# Antibody contacts on a G/U mismatch-specific DNA glycosylase

A surface that mixes exposed backbone, charged side chains and small hydrophobic patches poses a matching problem: a binder must replace the water around polar groups while fitting against the nonpolar ones beside them. Here that surface belongs to a bacterial G/U mismatch-specific DNA glycosylase, and the binder is an antibody Fv. All structures and binding effects described, however plausible, are computed predictions rather than measurements.

Target sequence: MLTDIIANHIEVIFCGINPGLKSSNDGFHFSGRSNRFWKVLHQSGFTPYEIEAVNDISLLDFGYGLTTAVERATSRADELSKEEFEEALKSFTSKIIKYQPKYVAFLGKAAYKAFSKKKEILWGEQPENFCGAKVWVLPNTSGLNRGFTLDSLVTYYKEFYHTVNES

Starting Fv: VH: EVQLLESGGGLVQPGGSLRLSCAASGFTISMYGMAWVRQAPGKGLEWVSLLRGNSGRTYYADSVKGRFTISRDNSKNTLFLQMNRLRVEDTAVYFCVRGKGPGLLYAALWGRGTLVTVSS VL: DIQMTQSPSTLSASVGDRVTMTCRASQTIYRLLAWYQQKPGKAPKLLIYQASTLHSGIPSRFSGSGSGTEFTLTISSLQPDDVATYYCQQYEFDDTFGLGTKVEIK

Computed backbone of the complex, before any changes:
Amino acid sequence: MLTDIIANHIEVIFCGINPGLKSSNDGFHFSGRSNRFWKVLHQSGFTPYEIEAVNDISLLDFGYGLTTAVERATSRADELSKEEFEEALKSFTSKIIKYQPKYVAFLGKAAYKAFSKKKEILWGEQPENFCGAKVWVLPNTSGLNRGFTLDSLVTYYKEFYHTVNES
Amino acid sequence: EVQLLESGGGLVQPGGSLRLSCAASGFTISMYGMAWVRQAPGKGLEWVSLLRGNSGRTYYADSVKGRFTISRDNSKNTLFLQMNRLRVEDTAVYFCVRGKGPGLLYAALWGRGTLVTVSS
Amino acid sequence: DIQMTQSPSTLSASVGDRVTMTCRASQTIYRLLAWYQQKPGKAPKLLIYQASTLHSGIPSRFSGSGSGTEFTLTISSLQPDDVATYYCQQYEFDDTFGLGTKVEIK
């Protein structure tokens, strides 16, 4: 079972689709060797070093949280049903209302598409807020996402990094 | 050496104002979450106000909202707490604190504190 | 808000003793707990964060354990320098501190 990395005063909540089987078994977010999340966060500027999955809770020290839209672990995200996303919306909404992050970043389009009921989702900043949080949609970092290279992921995540840290 | 040094405390009458300063050395203040924590005489600890390192977004305890303002001057590497409409209940030692990174969930570094006494 | 209860309020022990104190949360805070040491007239000092991670420069005789609602700070061999009040603090929501455990030498 994978525990959310959320706490008081979080600036950004990253929301993955659901746990992979290895991450769920290990109890650490994005612990699969093929997942590029921790490397992408580092190379885009969110973290000053590549966090090891066993130390995933240290993400909080940088003001960022991490959750998944659906709690059920699968080998592939396309195994999830519409009903699962609809049920997950209630739990996710409660989290956002409680912790009031400035940003929610969905990792991949699937969760936000289900939550928003929109037919088309574009990458980047979304026009509507979610429970007061600004919404970004970023490419999923799974190694199974063969449509995105590491460099292209870093490009998308770096744009978000600059938005969060501009002032 | 990494350190925080508070100043600006003193005796003030109810309804008065004080401005606390916290000079930071050995690190860049804008890269870290910064906060004020207070301790009334003989009592425990209470978070007063927080300023995030990433965005500069601020938070306040309910007991001080509308009366206190946290701010920083990055060119002087200094954190401030402007305290207005002071009450006797605000009497405490005020500590400047820093997080481990731009988020601030717990205080990794503490200053020595500065005493604020609100009394007629 | 989340209430933090520390026990005992005062603890007396001899040099060399193993000392334990507890911190209980009114609802789950997972592992989002820090421990501080405060000597009389001094600022607090961070000992432990994330329930069990020892802060840099803290002696290894200090350790923390627990998750959910019950947490323990342990001093494996009490030293005179450990005379202090120990506070826990949760950071899951609302950032509350406990009222402290005062440790004294017999």

HC and LC mark the binder's heavy and light chains, each numbered sequentially.

## The light chain beside the target's N-terminal loop

The first design makes the edit LC Leu32Asp in CDR-L1, and predicted binding is greatly reduced from the start. The leucine rests against target Ala7 and Ile57, whereas with aspartate the complex cannot be placed reliably. A charge is probably costly on this nonpolar patch.

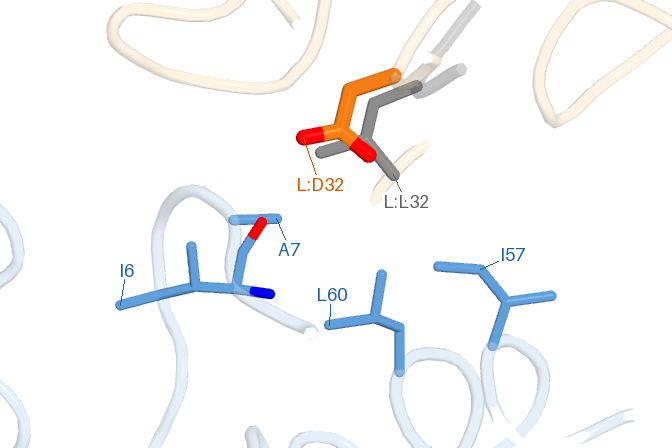
LC Leu32Asp, with the old side chain in gray, the new one in orange, and target Ile6, Ala7, Ile57 and Leu60 in blue. Throughout, dashed lines are the polar contacts of just the one model drawn; the text counts only contacts that most of the models share.

LC Tyr91Ser, in CDR-L3, gives a far poorer predicted binder than the start. The tyrosine makes a backbone-to-backbone hydrogen bond with target Asn8, and the serine design has no dependable binding arrangement. Serine offers the same backbone groups, so the ring may be needed to support the loop.

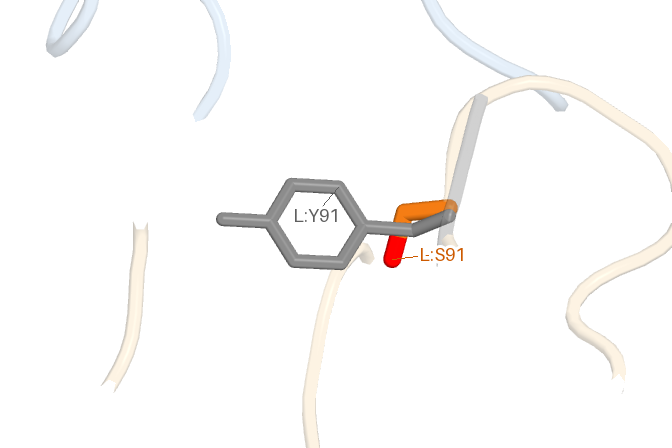
LC Tyr91Ser, with no target residue near enough to be drawn.

## The heavy chain around target Asn8 and His9

With HC Leu50Tyr in CDR-H2, predicted binding is essentially unchanged, and the start remains the best design so far. Both side chains lie against target His9, and tyrosine adds a hydrogen bond to its backbone. That bond may only repay the cost of displacing water.

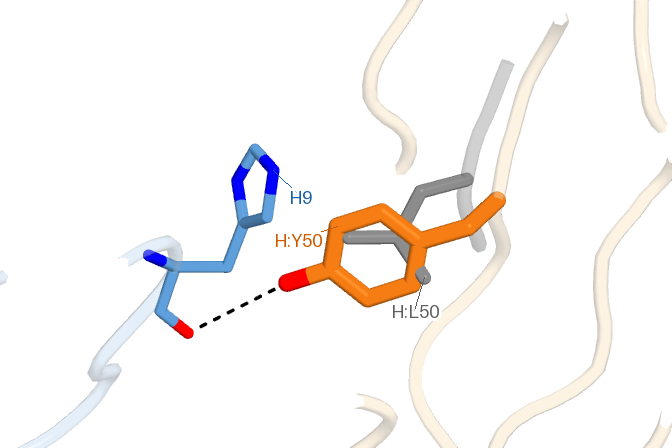
HC Leu50Tyr beside target His9.

HC Leu105Asn, in CDR-H3, greatly improves predicted binding and is carried forward. Leucine's nonpolar contacts with target Ala7 and Leu60 give way to a hydrogen bond with the backbone of target Asn8. The small amide probably satisfies a polar group that leucine cannot pair with.

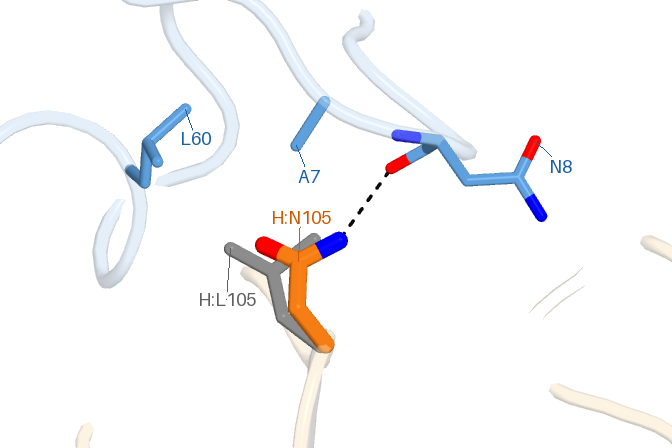
HC Leu105Asn among target Ala7, Asn8 and Leu60.

## Nonpolar side chains of CDR-L1 and CDR-L3

Adding LC Leu32Ile to the best design so far sharply reduces predicted binding. Isoleucine still meets target Ile57 but loses leucine's contact with target Ala7. The two are similarly hydrophobic, which points to shape: branching next to the backbone may spoil the fit.

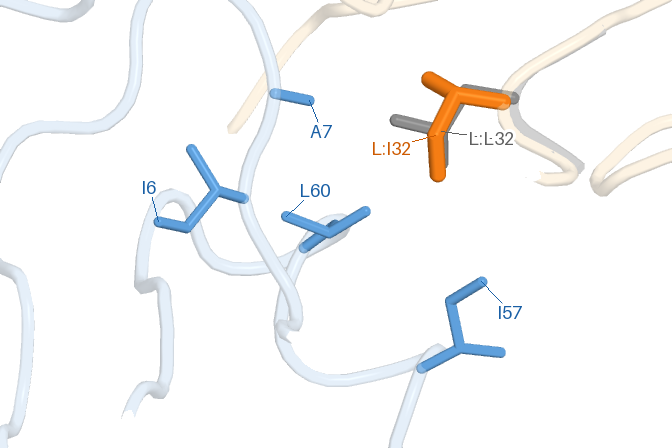
LC Leu32Ile with target Ile6, Ala7, Ile57 and Leu60.

The design with LC Phe93Leu in CDR-L3 is a better predicted binder and becomes the best design so far. Leucine sits against target Lys98 and Tyr99, as phenylalanine does, while LC Tyr30 loses touch with target Thr3. These contacts do not explain the gain, though the smaller side chain may fit more easily.

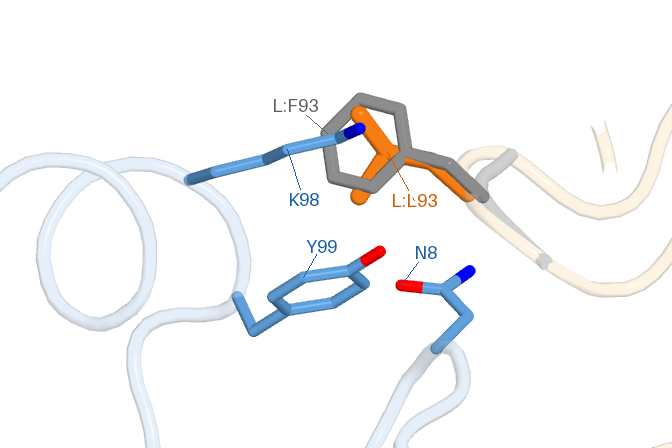
LC Phe93Leu near target Asn8, Lys98 and Tyr99.

LC Tyr30Leu, in CDR-L1, leaves predicted binding about the same and is not kept. Neither side chain engages the target consistently in this background, which probably explains the tolerance. Elsewhere, HC Leu50 loses contact with target His9.

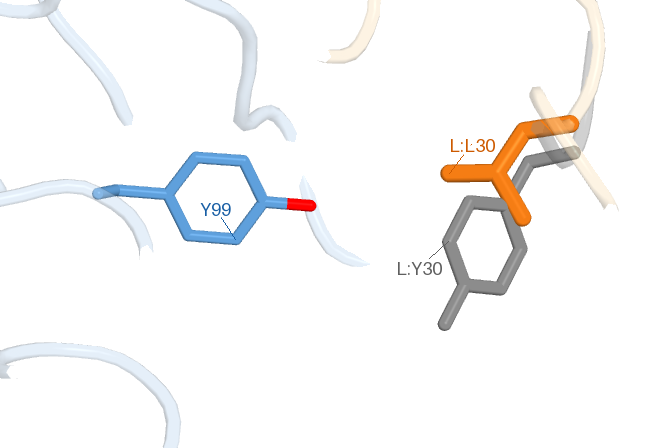
LC Tyr30Leu with target Tyr99.

## The heavy chain at target Asp61 and Glu11

Predicted binding is greatly reduced by HC Gly103Glu in CDR-H3. The backbone hydrogen bond to target Asp61 survives, and glutamate adds contact with target Phe62 and Gly63. Other binder residues gain contacts with target Thr3, Ile57 and Leu60. However, HC Lys100 parts from target Asp61, HC Arg57 from target Lys102, and LC Tyr91 loses its bond to target Asn8. Bulk and negative charge beside an aspartate may shift the whole interface unfavorably.

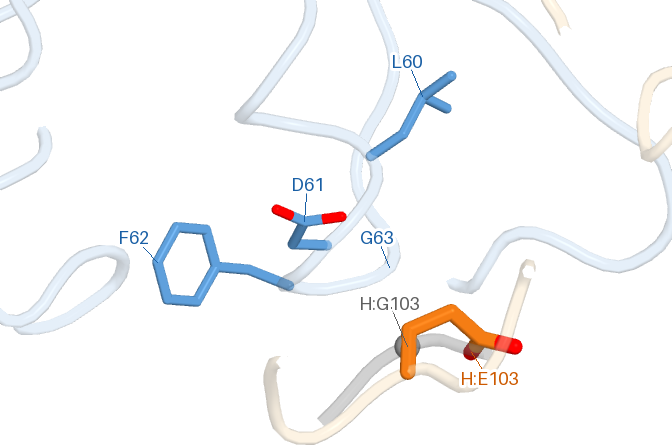
HC Gly103Glu beside target Leu60, Asp61, Phe62 and Gly63.

HC Ser55Asn, in CDR-H2, improves predicted binding and joins the edits carried forward. Like serine, asparagine hydrogen-bonds to target Glu11, but it also bonds to the backbone of target Val164 and lies against target Asn165. Neighboring HC Asn54 gains a hydrogen bond to target Asn165, while HC Leu50 loses target His9. The longer amide appears to bridge the target's N-terminal loop and C-terminal helix.

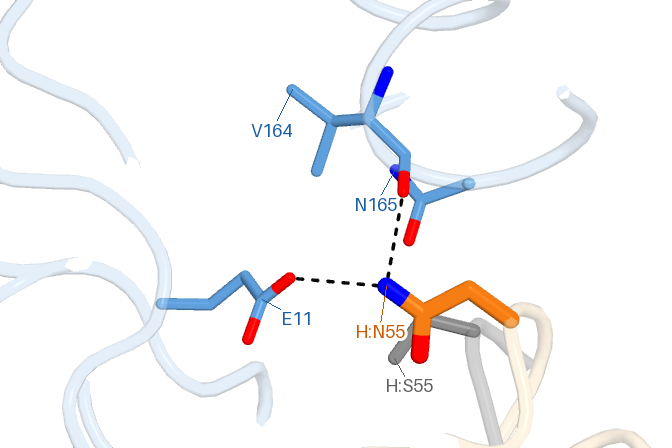
HC Ser55Asn with target Glu11, Val164 and Asn165.

## Side chains facing target Lys98 and Glu11

LC Leu93Asp makes a poorer predicted binder than the best design so far. Leucine lies along target Lys98 and Tyr99, but aspartate only grazes target Asn8 and Lys98, forming no salt bridge. HC Leu50 regains target His9. Despite the nearby lysine, this position seems to call for nonpolar surface.

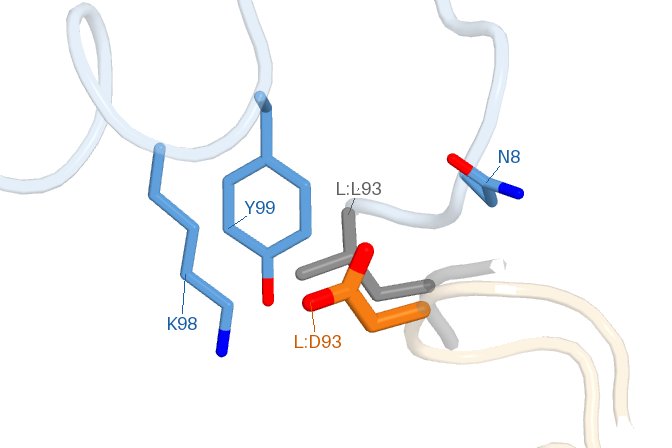
LC Leu93Asp near target Asn8, Lys98 and Tyr99.

After HC Arg57Asn in CDR-H2, predicted binding is effectively unchanged, so arginine stays. Its salt bridge to target Glu11 is exchanged for a hydrogen bond, suggesting that a neutral partner serves about as well.

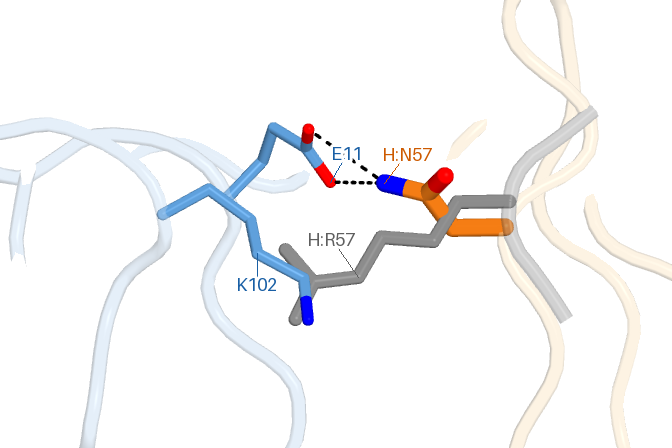
HC Arg57Asn with target Glu11 and Lys102.

The design with HC Arg57Ser is likewise a comparable predicted binder and is not adopted. Serine also replaces the salt bridge with a hydrogen bond to target Glu11, and HC Leu50 returns to target His9. Neither length nor positive charge appears essential here.

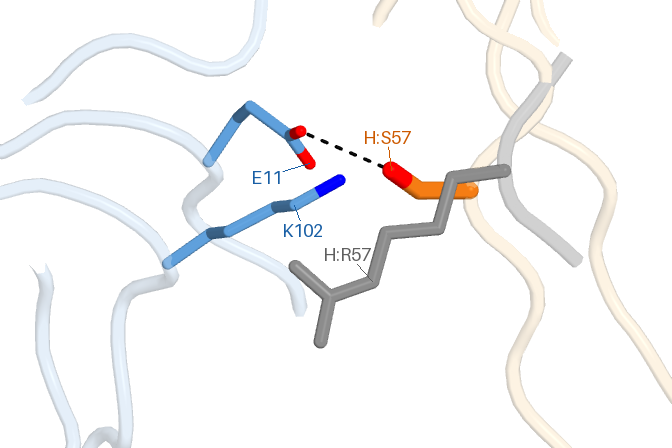
HC Arg57Ser with target Glu11 and Lys102.

## The target helix from Ile57 to Asp61

HC Tyr106Trp, in CDR-H3, reduces predicted binding. Tyrosine hydrogen-bonds to target Asp61, which tryptophan hardly reaches. The lost hydroxyl is the likely cause, and renewed contact between HC Leu50 and target His9 does not compensate.

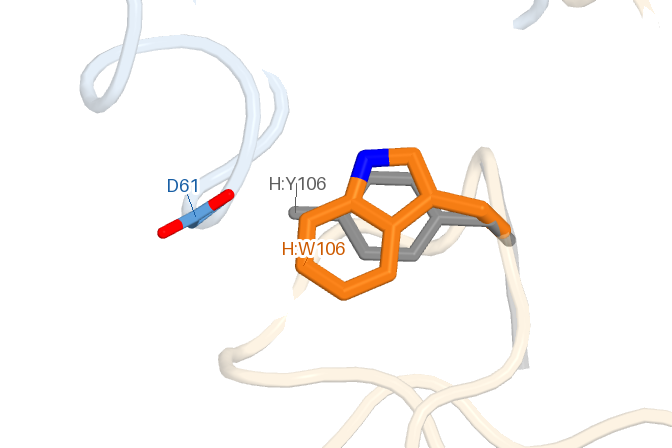
HC Tyr106Trp beside target Asp61.

With LC Leu32Trp, predicted binding is about level with the best design so far, and the edit is left out. In this background leucine contacts only target Ala7. Tryptophan keeps that contact, reaches target Ile57 and Leu60, and hydrogen-bonds to the backbone of target Ile6. HC Leu50 again meets target His9. Retaining target Ala7 may be what separates tryptophan from isoleucine, while the extra contacts bring no evident benefit.

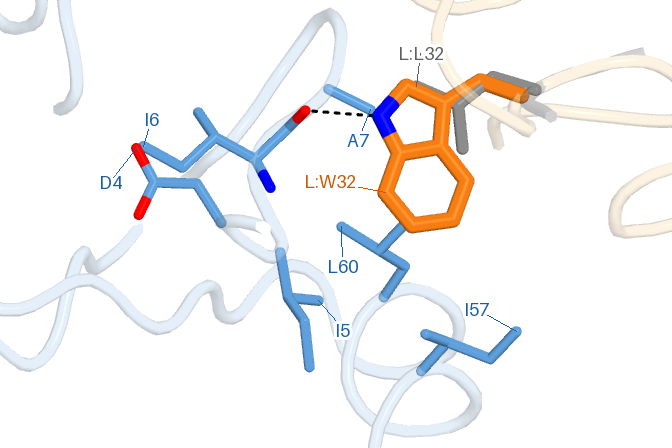
LC Leu32Trp with target Asp4 through Ala7, Ile57 and Leu60.

## The interface as a whole

The best design overall combines HC Leu105Asn, LC Phe93Leu and HC Ser55Asn, and is a far better predicted binder than the start, with a confidently modelled interface.

Final Fv: VH: EVQLLESGGGLVQPGGSLRLSCAASGFTISMYGMAWVRQAPGKGLEWVSLLRGNNGRTYYADSVKGRFTISRDNSKNTLFLQMNRLRVEDTAVYFCVRGKGPGLNYAALWGRGTLVTVSS VL: DIQMTQSPSTLSASVGDRVTMTCRASQTIYRLLAWYQQKPGKAPKLLIYQASTLHSGIPSRFSGSGSGTEFTLTISSLQPDDVATYYCQQYELDDTFGLGTKVEIK

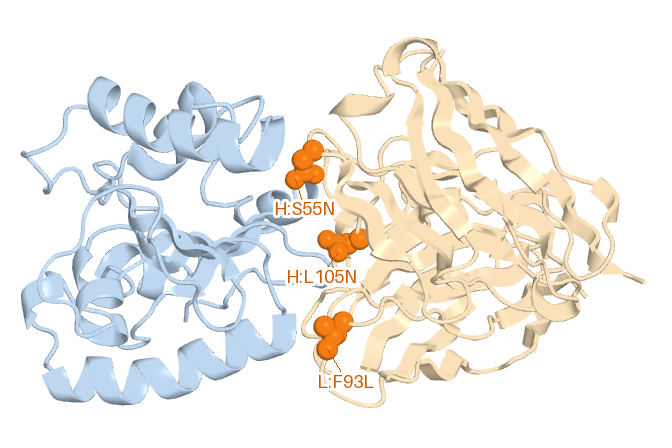
The final complex, with the target in pale blue, the binder in pale orange, and side chains that differ from the start as orange spheres.

The predictions favor small amides that reach exposed target backbone: HC Asn105 at target Asn8, and HC Asn55 at target Val164 and the nearby Glu11 side chain. Around target Asp61, they favor keeping HC Gly103 and the hydroxyl of HC Tyr106. On the light chain, they prefer a hydrophobic residue at position 32 that reaches target Ala7, tyrosine at 91, and leucine at 93 against target Lys98 and Tyr99. LC Glu92 and Asp95 also hydrogen-bond to target Asn8, though no edit tests them.

HC position 57 accepts several hydrogen-bond donors, and the edits at HC 50 and LC 30 make little difference. The predictions disfavor acidic side chains at LC 32, LC 93 and HC 103, as well as isoleucine at LC 32, serine at LC 91 and tryptophan at HC 106.